The target was a DUF2285 domain-containing protein from Mesorhizobium sp. Its site was a mostly helical surface of nonpolar side chains, with several charged residues among them.

Target sequence, possibly one domain of the protein: MEDEDWIDNEAPELAGVTPYDVAHFPTYVVLLMAQDKGIDWRKVARATLNIDPERQPERARRVWASHLARARWLATSGCDRLRSDLLQ

The starting design was a 67-residue helical minibinder: QKERRLRRRVRRLKRKQIRKARRIVRALLEEQGEDDPEEIEEFRKSVDEYMDSEEFMLFILVYLRRA

Structure prediction before any mutation:
Amino acid sequence: MEDEDWIDNEAPELAGVTPYDVAHFPTYVVLLMAQDKGIDWRKVARATLNIDPERQPERARRVWASHLARARWLATSGCDRLRSDLLQ
Amino acid sequence: QKERRLRRRVRRLKRKQIRKARRIVRALLEEQGEDDPEEIEEFRKSVDEYMDSEEFMLFILVYLRRA
């Protein structure tokens, strides 16, 4: 699955890393960095998720928030879980 | 042998994902209207640092071991 433009309406909520996560990890990284820099979420959604926030404002907000939340979980709690699994 | 094969797969996947991240960053910088070379370079450096992070490496390793 190498379709770089395909974005689901909701990012995964599973505890483990999924193929979707791996395919969209660059998206997650840019979402986190853009958030750190305070960039307007509408610009972020258009650039990272390929959703026009003027034509689909509610979808753009929902998809952006969902994927940002997944990215944050993976960078914090998910990382701790994966590190623990690797130590076994 | 198995570990060397895993490391090569990690590098290939990581490079592919870095290229995708840089394409997304370019699109974001265009949305921002940013054309200051120093700001553009700082943004790219931040992406590269995230992509080289321990967190990212852990995700790739876990995924490739399970695949």

All structures and binding effects here were computed, and only experiments could confirm them. Each variant was compared with the template, the best design up to that point. Residues belong to the binder unless labelled as the target's.

## Variant 1: Ala21 and Leu28

p.Ala21Val with p.Leu28Lys — predicted call: far worse. In helix 1, Ala21 had rested against target Pro26, and Leu28 against target Ile39, Val44 and Ala47. The variant could not be placed reliably, so its contacts were unknown. Burying a charge in that nonpolar patch could have been costly, as could crowding by valine.

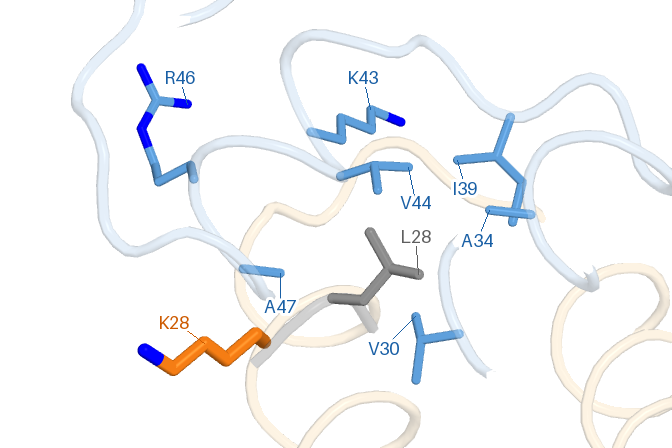
p.Leu28Lys near target Ile39, Val44 and Ala47, with the old side chain gray, the new one orange and target residues blue. In every panel, a dashed line is a polar contact in that particular model; the text counts only contacts that most of the models share.

## Variant 2: Lys16 and Gln17

The p.Lys16Arg and p.Gln17Asn mutant honestly looked like a wash in the prediction. Arg16 only grazed target Met1. The shorter Asn17 still met target Pro26 but lost target Phe25 and a hydrogen bond to the target's Val22 backbone, suggesting that these contacts were dispensable here.

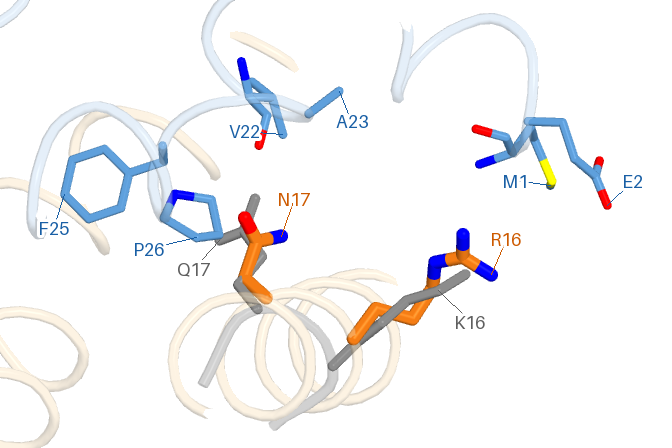
p.Gln17Asn and p.Lys16Arg with target Met1, Val22, Phe25 and Pro26.

## Variant 3: Met51 and Glu55

What p.Met51Phe and p.Glu55Pro did, basically, was boost predicted binding. Phe51 in helix 2 kept methionine's contact with target Val29, while Pro55 touched target Ala75 as well as Cys79. Proline may have suited this uncharged patch and steadied the start of helix 3, though neither mutation was tested alone. Both entered the template.

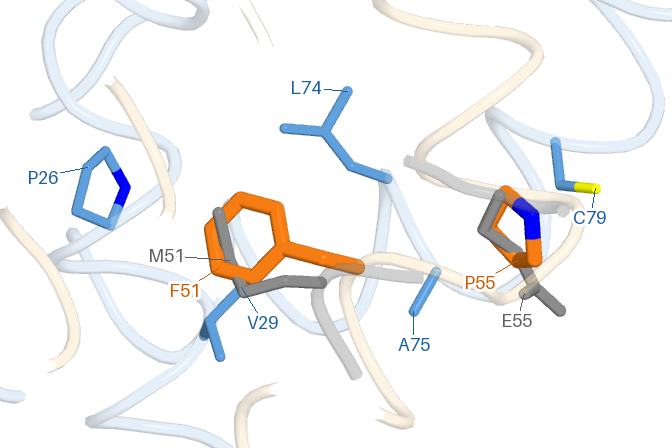
p.Glu55Pro and p.Met51Phe with target Val29, Ala75 and Cys79.

## Variant 4: Ala21 and Phe56

Change: p.Ala21Phe and p.Phe56Val. Effect on the binder's modelled hold: much looser. Phe21 reached beyond target Pro26 to Val29 and Val30, while Val56 in helix 3 kept target Phe25 but lost Val29. Extra contact need not mean better fit: a ring in alanine's space may have pushed the helices out of position.

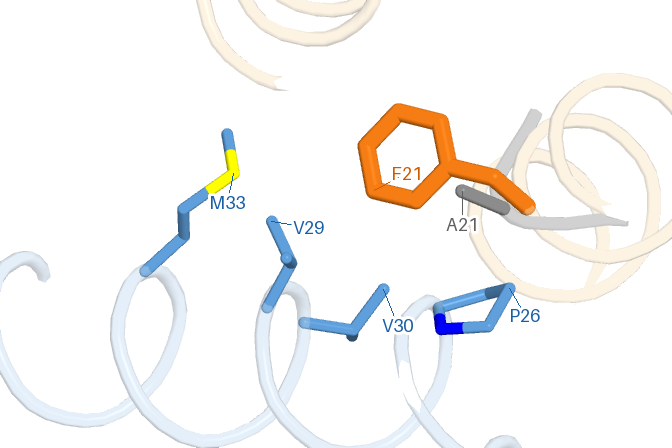
p.Ala21Phe with target Pro26, Val29 and Val30.

## Variant 5: Phe56 and Tyr63

Model output for p.Phe56Leu with p.Tyr63Phe: impaired binding. Leu56 retained target Phe25 but lost Val29, and Phe63 retained target Val22 but lost Pro19. Both mutations trimmed helix 3 side chains, so thinner packing was a plausible cause.

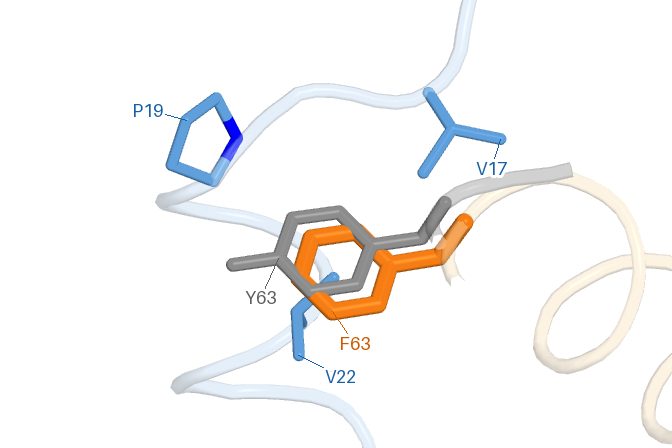
p.Tyr63Phe with target Val17, Pro19 and Val22.

## Variant 6: Val25 and Phe59

The predicted outcome of p.Val25Ile and p.Phe59Val for target engagement was essentially no change. Ile25 met target Val30 and Met33, as valine had. Val59 held on to target Val17, Phe25 and Leu82 but no longer reached Leu74 or Gly78, a loss that appeared tolerable. The template stayed.

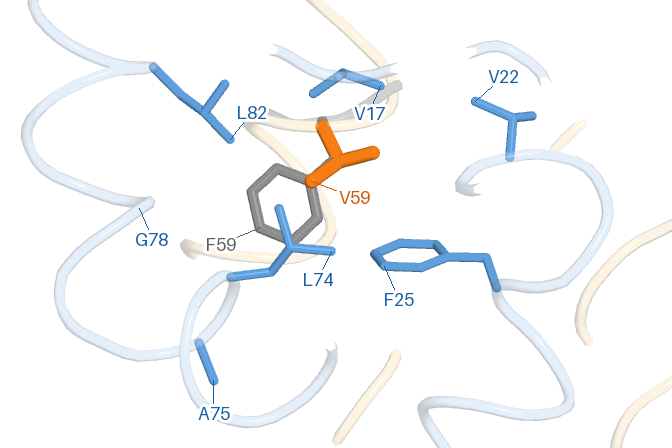
p.Phe59Val with target Val17, Phe25, Leu74 and Leu82.

## Variant 7: Ala21 and Leu58

p.Ala21Val with p.Leu58Arg — computed call: far worse. Position 58 traded packing against target Arg83 for a salt bridge to target Asp80. Val21 added target Val29, but its helix 1 neighbours Leu13, Gln17 and Val25 each lost a contact. Every enlargement of Ala21 had fared badly, suggesting a tight space, although each came with another mutation.

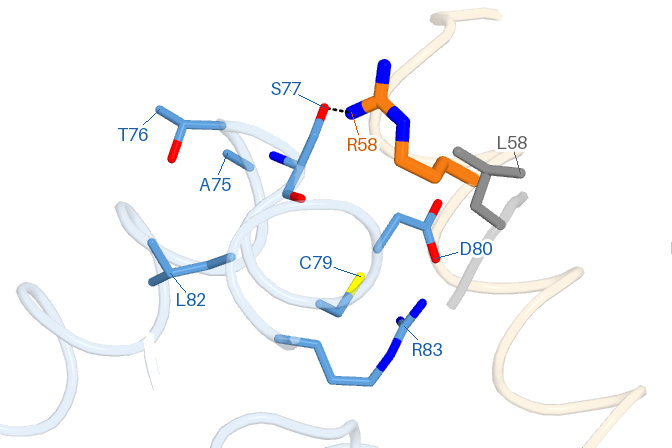
p.Leu58Arg with target Asp80 and Arg83.

## Variant 8: Lys20 and Val62

As modelled, the p.Lys20Glu and p.Val62Thr mutant looked like a wash. Glu20 gave up a hydrogen bond to the target's Ala23 backbone and sat near the likewise negative target Glu4, a repulsion that water may have softened. Thr62 kept target Leu82 and exchanged Leu86 for Val17. Neither mutation was retained.

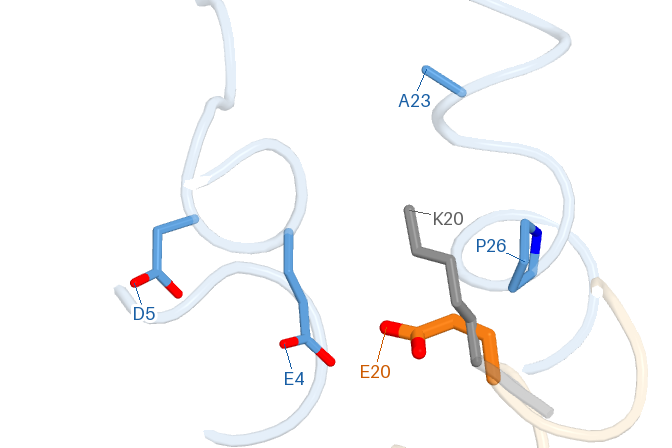
p.Lys20Glu with target Glu4, Ala23 and Pro26.

## Variant 9: Glu31 and Tyr50

What p.Glu31Lys and p.Tyr50Leu did was reduce predicted binding. Reversing the charge at position 31 removed a salt bridge to target Arg46. Leu50 kept target Val29 and Met33, but lost tyrosine's contact with target Leu32 and its hydrogen bond to target Asp36. Either mutation could have been responsible.

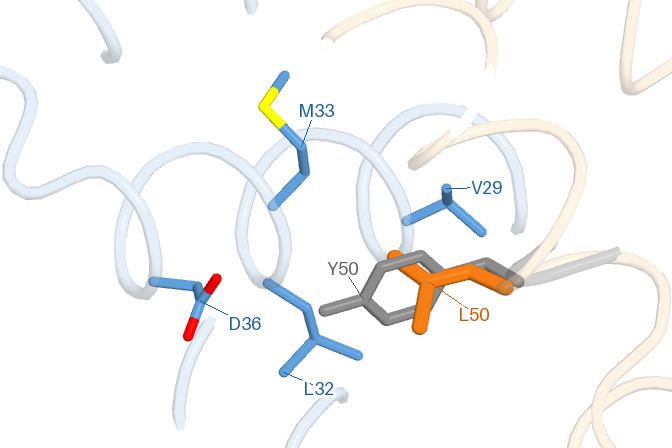
p.Tyr50Leu with target Val29, Leu32, Met33 and Asp36.

## Variant 10: Gln32 and Phe43

Change: p.Gln32Ile and p.Phe43Trp. Effect on the binder's expected hold: tighter. Ile32 stayed against target Ile39 and replaced a hydrogen bond to target Lys43 with packing. Trp43 in helix 2 laid a larger ring on the same target residues, Met33, Lys37 and Ile39, and the binder's Glu39 gained a salt bridge to target Lys37. Fuller nonpolar coverage may have helped. Both mutations joined the template.

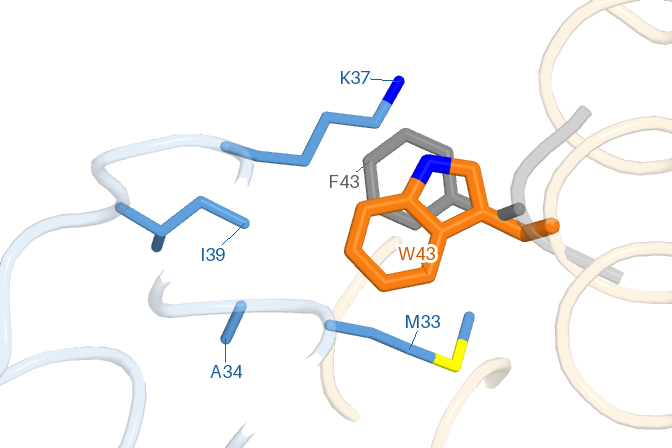
p.Phe43Trp with target Met33, Lys37 and Ile39.

## Variant 11: Asp48 and Phe59

Model output for p.Asp48Val with p.Phe59Tyr: improved binding. Tyr59 preserved the ring's packing and added hydrogen bonding to the target backbone at Leu74, Gly78 and Cys79. A hydroxyl finding polar partners offered a likely explanation. Position 48 made no lasting target contact before or after, but an effect within helix 2 remained possible. Both were carried forward.

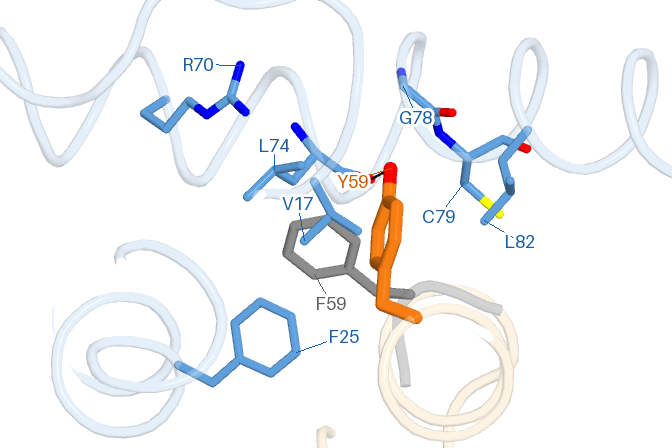
p.Phe59Tyr with target Leu74, Gly78 and Cys79.

## Variant 12: Lys20 and Ala27

For p.Lys20Arg and p.Ala27Arg, the computed outcome for engagement was no real change. Arg20 formed a salt bridge with target Glu4, and its backbone hydrogen bond moved from that residue to target Ala23. Arg27 bonded to the backbone of target Ala47, which alanine had only brushed. Such bonds may merely have replaced bonds to water. The template stood.

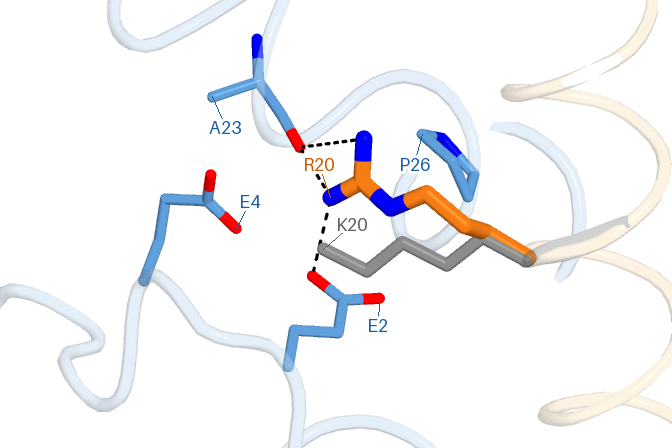
p.Lys20Arg with target Glu4, Ala23 and Pro26.

## Variant 13: Gln17 and Tyr63

p.Gln17Arg with p.Tyr63Asn — predicted call: worse. Arg17 kept the hydrogen bond to target Val22 but lost target Phe25. The small, polar Asn63 lost target Pro19, as Phe63 had. That recurring loss hinted that tyrosine's reach mattered, without isolating it.

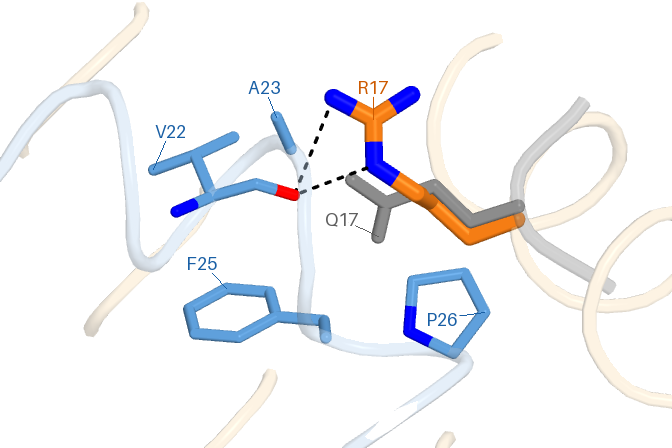
p.Gln17Arg with target Val22, Phe25 and Pro26.

## Variant 14: Tyr50 and Phe51

Honestly, the p.Tyr50Arg and p.Phe51Leu mutant looked about level in predicted binding, and it was not kept. Leu51 preserved contact with target Phe25 and Val29. Arg50 lost target Leu32 but still lay along Val29 and Met33, and formed a salt bridge with target Asp36. Its charged tip may have supplied compensation that Leu50 could not.

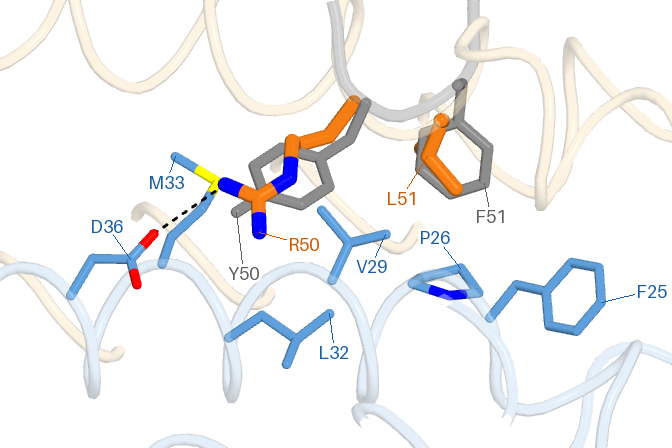
p.Tyr50Arg and p.Phe51Leu with target Phe25, Val29, Met33 and Asp36.

## Variant 15: Lys20 and Ala27

What p.Lys20Val and p.Ala27Met did, basically, was leave modelled binding as it was. Val20 kept target Pro26 without lysine's hydrogen bond, and Met27 only skimmed target Ala47 and Asn50. Both positions seemed permissive, and the template was unchanged.

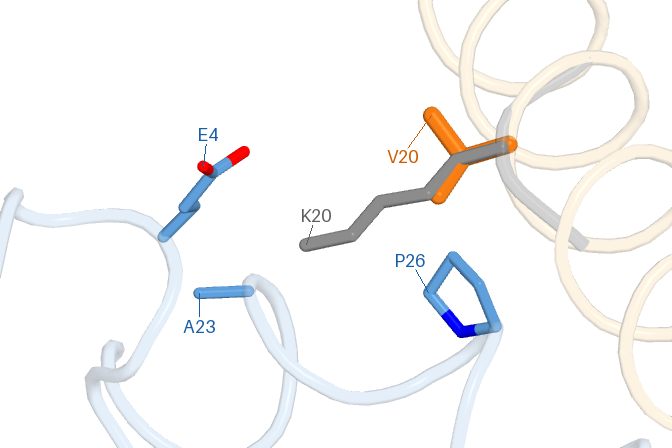
p.Lys20Val with target Glu4, Ala23 and Pro26.

## Variant 16: Ile24 and Pro55

Change: p.Ile24Leu and p.Pro55Leu. Effect on the predicted hold: looser. Leu24 met target Pro26, Val30 and Thr48 as before, Leu55 added target Leu74, and Val25 lost target Val30. These contacts did not clearly explain the result; altered branching or the loss of proline's rigidity may have mattered.

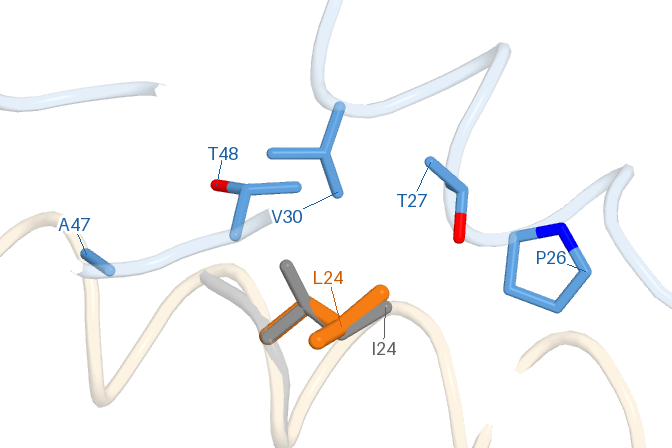
p.Ile24Leu with target Pro26, Val30 and Thr48.

## What the target wanted

The overall best was variant 11, with predicted binding far better than the start and a confidently modelled interface. It carried p.Gln32Ile, p.Phe43Trp, p.Asp48Val, p.Met51Phe, p.Glu55Pro and p.Phe59Tyr.

Final sequence: QKERRLRRRVRRLKRKQIRKARRIVRALLEEIGEDDPEEIEEWRKSVVEYFDSEPFMLYILVYLRRA

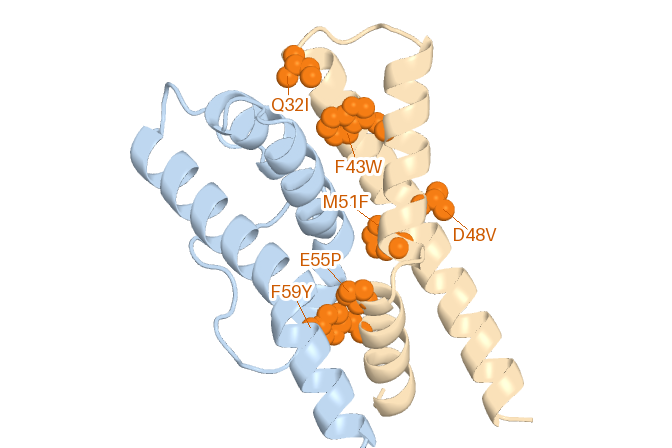
The final complex, with the target pale blue, the binder pale orange and side chains that differ from the start as orange spheres.

The predictions favored broad nonpolar coverage by three helices, though paired mutations left each position's role an inference. On helix 1, that meant a small Ala21 against target Pro26, with aliphatic Ile24, Leu28 and Ile32 spanning target Val30, Val44 and Ile39, and acidic Glu31 facing target Arg46. On helix 2, it meant large side chains at 43, 50 and 51 over target Met33 and Val29, preferably with a polar tip at 50. On helix 3, it meant Pro55 by target Ala75, Phe56 on target Phe25 and Val29, Tyr59 bonding to the target backbone, and Tyr63 reaching target Pro19.

The predictions disfavored variants that enlarged Ala21, put lysine at 28 or 31, shrank Phe56 or Tyr63, or replaced Ile24 and Pro55 together with leucine. Positions 20 and 27 tolerated varied chemistry, but extra polar contacts there brought no computed gain.